Recognition of a ferritin/DPS domain-containing protein by a minibinder

A phenylalanine in a loop, just past the end of a short strand, marks this site on a ferritin/DPS domain-containing protein from unclassified Bacterioplanoides. Every structure and outcome described here is computed, and none is measured.

Target sequence: MFIATQSTTSEKRSQKLISLLKTVADNERQTHKLYTDFLQSSHSISDDITDLCHTALHEDKSHFDEILACLKRLEATSHSQQAQKLFFTPEYPLTTENLLQHLRDIEAFSVKAYNEICNISMEYDYQVFDLSYRNMNENLAHLDFVSNLLNNLHAGERL

Starting minibinder, 89 residues: MFSAEEIIKIIEDYAKEKKINMKPKLDEEGDSLVLNLKSKGGIQMIVQVSLFYFKQLLKIESEKELIEKLEKMLDEIVDLFNEFVKENQ

In silico complex, binder last:
């Protein structure tokens, strides 16, 4: 096995991981904002739902900070970024349902993106793998939470 | 009402008019709009648009309203792409 071949493969994986980590960082920023907006715009939500929203937005902030720290390590030896994947959510008048649908979409996309990061980083960068696996599982819980809120709203229940 | 194919055509026309290398398609599941942007230097951005928002676009009946909303969205995405290109070259 030649060192030069391994370095080239490591550079390609590192560049792909950096791109995906920037993608999920942006997603965590977006979900943090949307959970904050949900709490500010919703007038009759239960204390339990309020507590779960606070947990989710704090976790998304923690995910964002963890990713940025990871990016600093990876970018210390990286080249200029050649590709980026982005999940785009246009500005849209926010009803409770529209906001929850945006949250569900971003959380679902983030879970898929974290799973891709896990697949790329396995046996290559276990710090990235561990971070991405933990954040993926927390975002799965967020996805379940938001999906249940949407189901309750569509069934005519109060939040 | 406009089909997904008609929206893709409008985006292709926007890209030709603006002289932007941007290629629209549906994702593998056939539900979400995906835009592939490339610079002359080979820098790439792949943008997946929110499924909820794409479904709202499909419900618009006025061609004028659809084009206005699409062009606003595309302008924002192009601005993000140009900023990404500038940061990396």
């Amino acid at each position: 096995m030649f060192i030069a071949t391994q370095s080239t493969t490591s550079e390609k994986r590192s560049q792909k991981l950096i791109s995906l980590l920037k993608t999920v960082a942006d997603n965590e920023r977006q979900t943090h904002k949307l959970y904050t907006d949900f709490l500010q715009s919703s007038h009759s939500i239960s204390d339990d739902i309020t507590d779960l929203c606070h947990t989710a937005l704090h976790e998304d902030k923690s995910h964002f900070d963890e990713i940025l720290a990871c990016l600093k390590r990876l970018e210390a030896t990286s080249h200029s970024q050649q590709a980026q994947k982005l999940f785009f959510t246009p500005e849209y008048p926010l009803t409770t349902e529209n906001l929850l649908q945006h949250l569900r979409d971003i959380e679902a996309f983030s879970v898929k993106a974290y799973n891709e990061i896990c697949n790329i980083s396995m046996e290559y960068d276990y710090q990235v793998f561990d971070l991405s696996y933990r954040n993926m599982n927390e975002n799965l819980a967020h996805l379940d939470f938001v999906s249940n809120l949407l189901n309750n709203l569509h069934a005519g229940e109060r939040l | 009402m406009f089909s997904a194919e008609e929206i893709i055509k409008i985006i292709e026309d926007y890209a030709k008019e603006k002289k932007i290398n941007m290629k629209p398609k549906l994702d593998e599941e056939g539900d979400s709009l995906v835009l592939n942007l490339k610079s002359k230097g080979g820098i790439q951005m792949i943008v997946q648009v929110s499924l909820f928002y794409f479904k709202q676009l499909l419900k618009i009946e006025s061609e004028k309203e659809l084009i206005e909303k699409l062009e606003k969205m595309l302008d924002e995405i192009v601005d993000l792409f140009n900023e990404f290109v500038k940061e990396n070259q």

The binder's third strand pairs with the target backbone from Gln82 to that phenylalanine, Phe88. Its third helix covers the Phe88 ring, and its second helix meets the target helix bearing His102 and Asp105. Each candidate changes the parent sequence, meaning the best binder so far.

The first candidate combines Ser50→Thr and Glu76→Met. The loop serine touches target Phe87 and hydrogen-bonds to Asp105 and the Phe88 backbone, while the third-helix glutamate rests against Phe88. The pair ranks far lower and is dropped. No reliable binding pose emerges, so the contacts cannot assign blame.

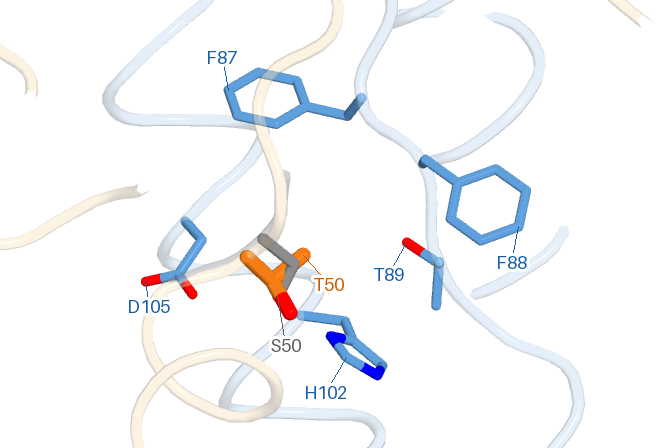
Ser50→Thr near target Phe87, Phe88, His102 and Asp105, with the old side chain gray, the new one orange and target residues blue. These views use one predicted model apiece and draw its polar contacts as dashes; the description keeps to bonds found in a majority of the models.

Gln56→Asn alters a second-helix residue with no steady partner, and Leu80→Gln a third-helix residue lying against target Phe88. Together they are predicted to be neutral, and the parent sequence stands. Gln80 only grazes target Leu86 and Phe88, suggesting that the leucine's contact contributes little here.

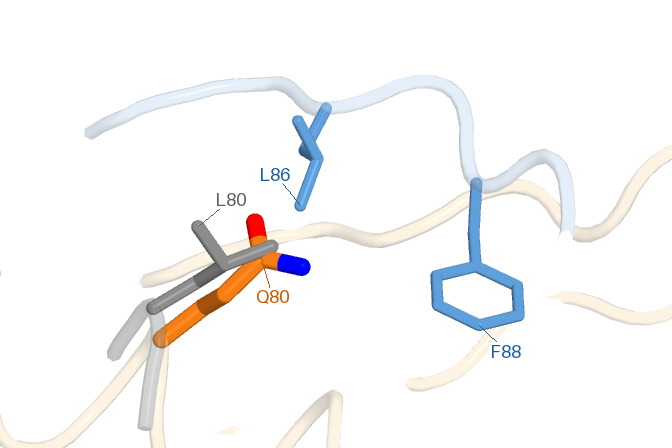
Leu80→Gln beside target Leu86 and Phe88.

Val49→Tyr, Gln56→Leu and Phe84→Tyr come together. The strand valine brushes target Phe88, the glutamine has no regular contact, and the third-helix phenylalanine covers target Gln81, Ala83 and Gln84. The set is predicted to be highly damaging and is discarded. The complex is too uncertain to reveal a cause.

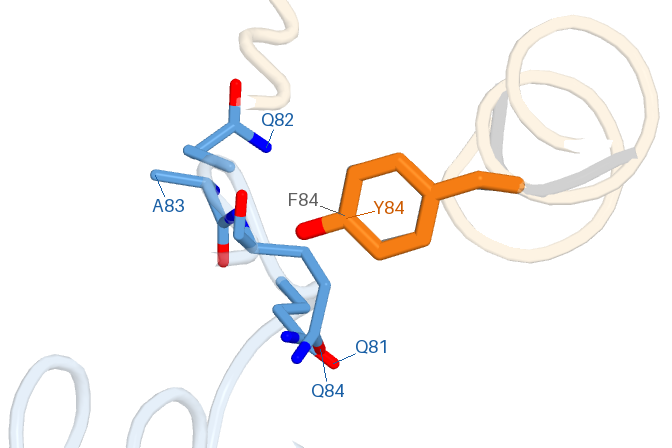
Phe84→Tyr, laid onto the parent's pose, beside target Gln81, Ala83 and Gln84.

Phe84→Tyr recurs with Val47→Thr, at a strand position touching target Leu86 and Phe88, and Leu51→Val, at a second-helix position skimming target Asp105. This candidate ranks lower and is not kept. Thr47 retains only target Phe88, Tyr84 retains only target Gln84, and binder Ser50 loses its bond to Asp105. These losses may outweigh new packing along the strand.

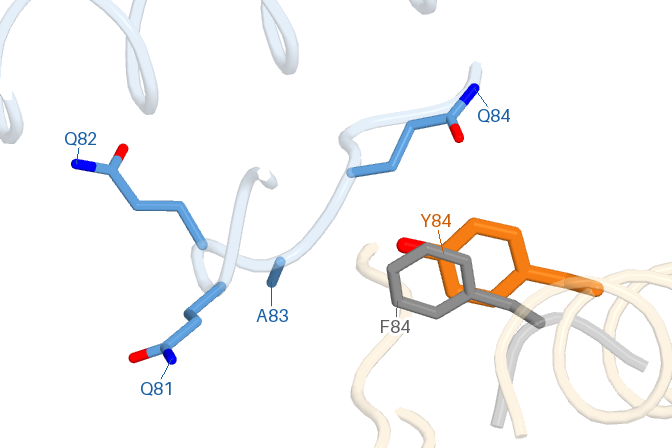
Phe84→Tyr against the target stretch from Gln81 to Gln84.

Gln44→Glu, Met45→Leu and Gln48→Glu all lie on the pairing strand. Gln44 bonds to the target backbone at Gln82 and Gln84, and Met45 grazes target Gln84 and Leu86. Gln48 pairs with target Leu86 and Phe88 while lying against Phe87 and Phe109. The candidate is predicted to bind better and becomes the parent sequence. Glu44 meets target Ala83, Leu45 settles onto target Gln84 and Leu86, and Glu48 adds a salt bridge to target Lys85. Charge pairing and closer packing are both plausible contributors.

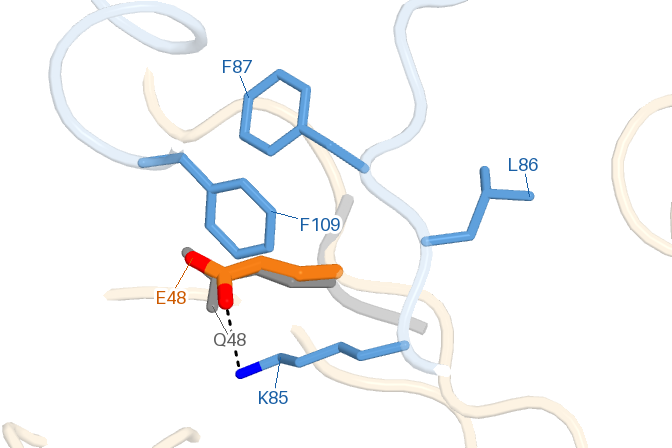
Gln48→Glu among target Lys85, Leu86, Phe87 and Phe109.

Glu29→Pro replaces a loop residue salt-bridged to target Lys112, while Val49→Ile and Glu76→Asp alter neighbors of target Phe88. The combination is expected to hurt badly and is set aside. Ile49 and Asp76 both contact that ring, but Pro29 has no partner, which makes the missing salt bridge a reasonable suspect.

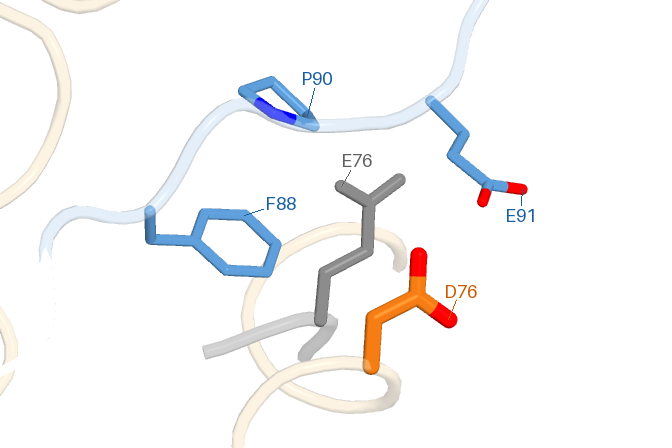
Glu76→Asp near target Phe88, Pro90 and Glu91.

Ser50→Pro is paired with Phe52→Trp. The serine now hydrogen-bonds to target His102 as well as Asp105 and Phe88, and the second-helix phenylalanine lies on target Asn98, Gln101 and His102. These changes are predicted to be advantageous, and both carry forward. Pro50 trades hydrogen bonds for packing against target Phe87, Phe88 and His102. Trp52 extends its coverage to target Pro90, Leu94 and Asp105 and hydrogen-bonds to His102, while binder Gln56 gains a bond to Asn98. The larger indole probably fills this surface better, and proline may stiffen the loop.

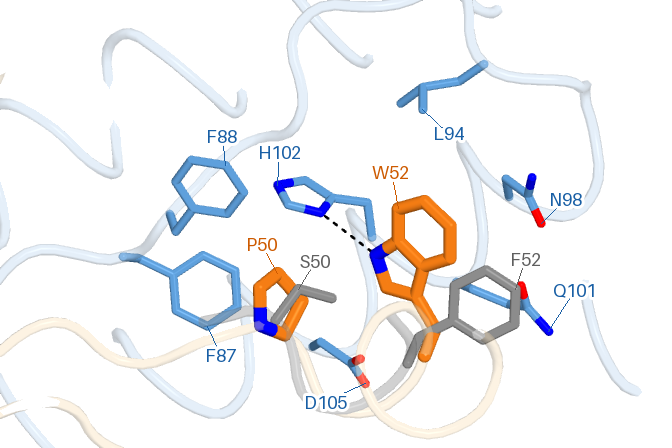
Phe52→Trp and Ser50→Pro among target Phe87, Phe88, Leu94, Asn98, His102 and Asp105.

Glu29→Asp shortens the partner of target Lys112, and Leu45→Lys places a charge where leucine meets target Gln84 and Leu86. Predicted binding is far worse, so neither stays. Lys45 hydrogen-bonds to target Gln84, but the salt bridge disappears, as do the backbone bonds of binder Glu44. Aspartate may be too short, and lysine may unsettle the strand.

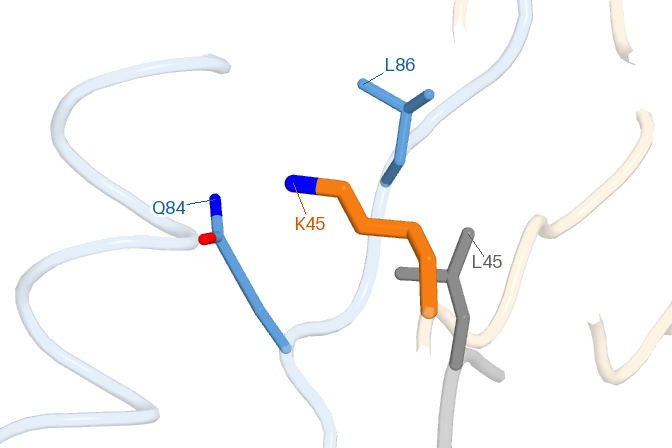
Leu45→Lys beside target Gln84 and Leu86.

Another candidate joins Leu51→Arg, Met73→Tyr and Glu76→Lys. The leucine's backbone bonds to target Asp105, and the two third-helix residues touch target Phe88, with the glutamate also near the like-charged Glu91. It ranks far below the parent sequence and is dropped. Arg51 keeps the backbone bond, Tyr73 adds target Pro90, and Lys76 stays on Phe88 without bridging to Glu91. The contacts do not explain so large a fall.

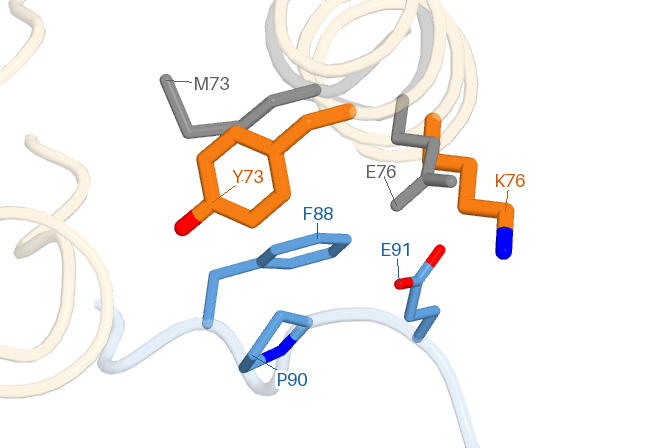
Glu76→Lys and Met73→Tyr near target Phe88, Pro90 and Glu91.

Lys59→Glu reverses a second-helix charge with no steady target contact, and Leu80→Ile reshapes a residue that now only skims target Leu86. The pair is predicted to be beneficial and enters the parent sequence. Ile80 sits against target Leu86 and Phe88, and binder Glu76 gains a hydrogen bond to the Glu91 backbone. A snugger hydrophobic fit is the likely reason, although the charge reversal could contribute.

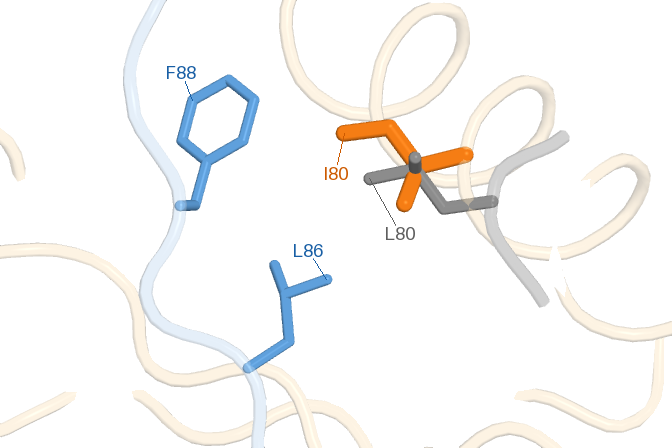
Leu80→Ile beside target Leu86 and Phe88.

Glu48→Arg, on the strand over target Phe87 and Phe109, accompanies Lys69→Ile, in the third helix at the fringe of target Tyr92. They are predicted to be strongly deleterious and are not retained. Arg48 preserves the strand pairing, Ile69 has no lasting contact, and binder Trp52, Glu76 and Ile80 each lose some hold. Repulsion between arginine and target Lys85 is one possibility.

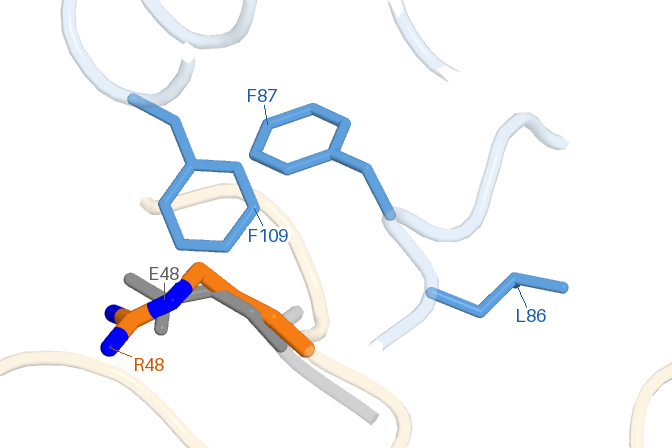
Glu48→Arg with target Leu86, Phe87 and Phe109.

In the third helix, Lys72→Val and Met73→Ile replace residues that respectively brush target Tyr92 and rest on Phe88. This candidate ranks much lower, leaving the parent sequence in place. Val72 is out of contact, Ile73 still reaches the ring, and binder Glu76 loses its bond to Glu91. Adjacent beta-branched residues may strain the helix.

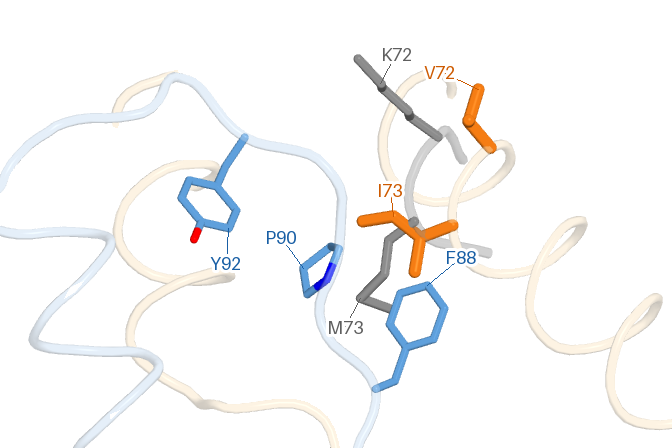
Met73→Ile and Lys72→Val near target Phe88, Pro90 and Tyr92.

Pro50→Met, Trp52→Tyr and Tyr53→Pro rework the segment around target His102, with the old Tyr53 lying on target Pro90. The set is expected to hurt severely and is discarded. No dependable pose is found. Losing the indole or putting proline into the second helix could each be responsible.

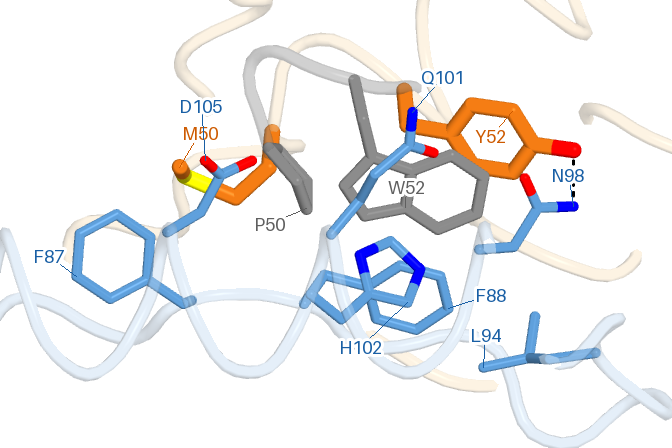
Trp52→Tyr and Pro50→Met with target Phe87, Phe88, Asn98, His102 and Asp105.

Glu48→Trp enlarges the residue over target Phe87 and Phe109, while Phe84→Gln removes the ring against target Gln84. The result is predicted to bind far worse and is not kept. Trp48 loses target Phe109, the new glutamine makes only glancing contact, and binder Ile80 leaves Phe88. Tryptophan may be too bulky here, though its effect is not isolated.

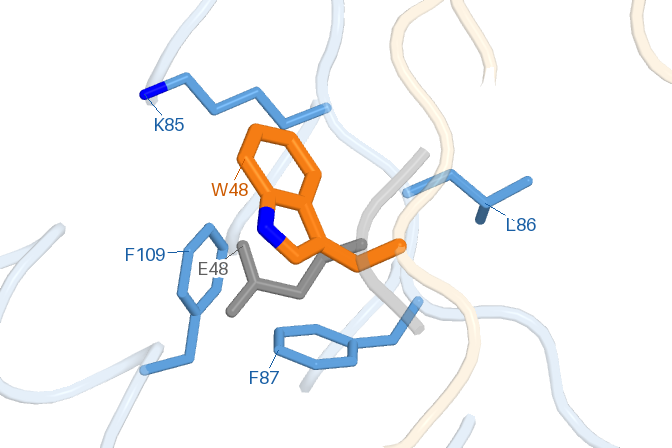
Glu48→Trp among target Lys85, Leu86, Phe87 and Phe109.

Ile46→Asp alters a strand residue lying on target Ala83 and Lys85. With it come Tyr53→Trp, against target Pro90, and Glu76→Arg, against target Phe88 and Glu91. The candidate ranks lower and is set aside. Asp46 loses target Ala83, Trp53 keeps Pro90, and Arg76 bonds to the target backbone at Thr89 instead of Glu91. Aspartate, a poor strand former, may loosen the pairing.

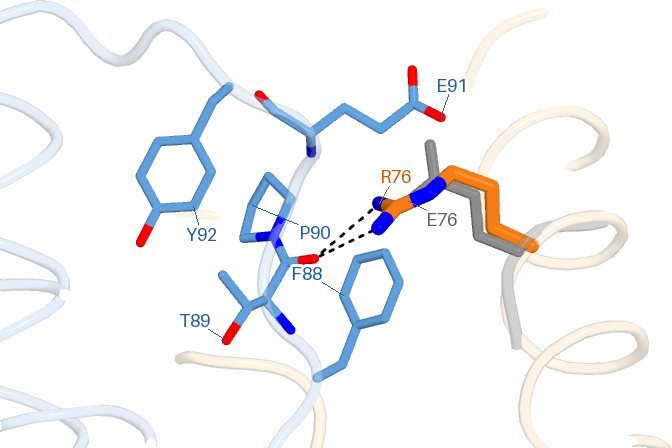
Glu76→Arg beside the target loop from Phe88 to Tyr92.

Glu48→Ile changes the residue paired with target Leu86 and Phe88, and Lys72→Phe the one grazing target Tyr92. Together they are predicted to be very damaging, and neither is adopted. The binder takes a different pose, with Ile48 paired to target Lys85 and Phe87 and Phe72 skimming target Thr89. This slip in strand register probably disturbs the surrounding fit.

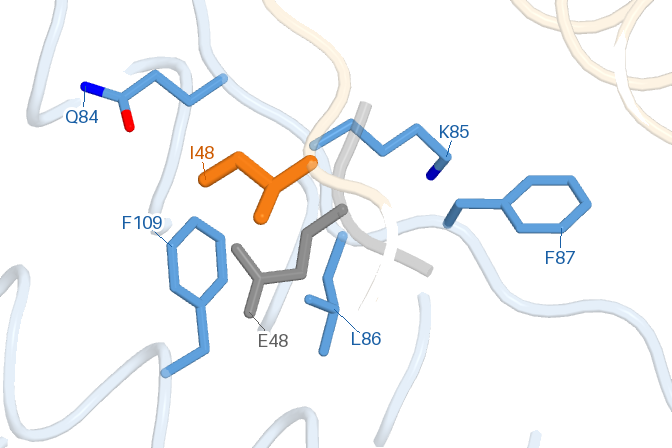
Glu48→Ile with target Lys85, Leu86, Phe87 and Phe109.

Leu51→Tyr and Phe84→Tyr replace residues that respectively bond through the backbone to target Asp105 and lean on target Gln84. The pair is predicted to be tolerated, ranking about level, and the parent sequence stands. Both contacts persist, plausibly because a backbone bond asks little of the side chain and tyrosine preserves the aromatic ring.

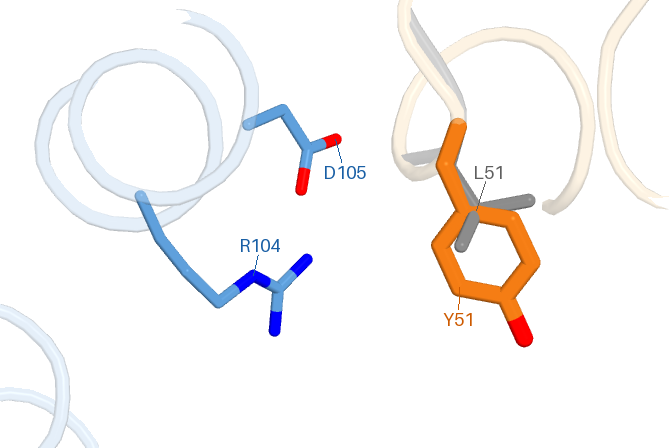
Leu51→Tyr near target Arg104 and Asp105.

The best design overall carries Gln44→Glu, Met45→Leu, Gln48→Glu, Ser50→Pro, Phe52→Trp, Lys59→Glu and Leu80→Ile. It ranks far higher than the starting binder, and its interface is predicted with confidence.

Final sequence: MFSAEEIIKIIEDYAKEKKINMKPKLDEEGDSLVLNLKSKGGIELIVEVPLWYFKQLLEIESEKELIEKLEKMLDEIVDIFNEFVKENQ

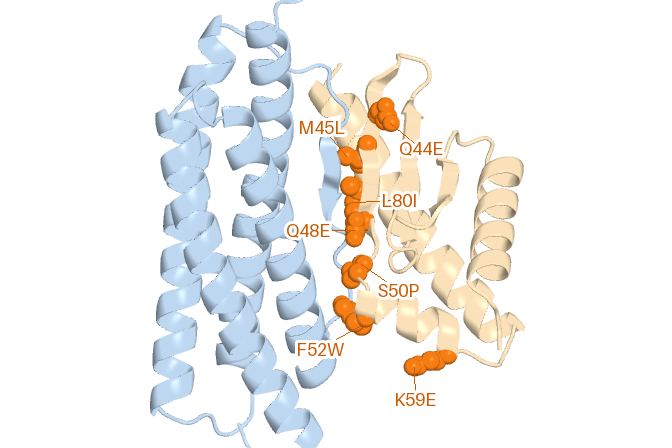
The final complex, with the target pale blue, the binder pale orange and side chains that differ from the start as orange spheres.

The predictions favor a binder strand paired in register with target Gln84, Leu86 and Phe88, carrying aliphatic side chains at positions 45 and 46 and glutamate at 48, although that glutamate's bridge to target Lys85 is absent from the final model. They favor enclosing target Phe88 with binder Met73, Glu76, Ile77 and Ile80, setting binder Pro50 and Trp52 against target His102, and keeping binder Glu29 within reach of target Lys112. Binder positions 51 and 84 appear to accept tyrosine.

Because the changes come in groups, the cautions are inferences. The predictions disfavor shortening or removing the acid at binder position 29, placing basic or hydrophobic residues at 48, putting charge at 45 or 46, replacing Met73 or Glu76, and rebuilding the segment from Pro50 to Tyr53.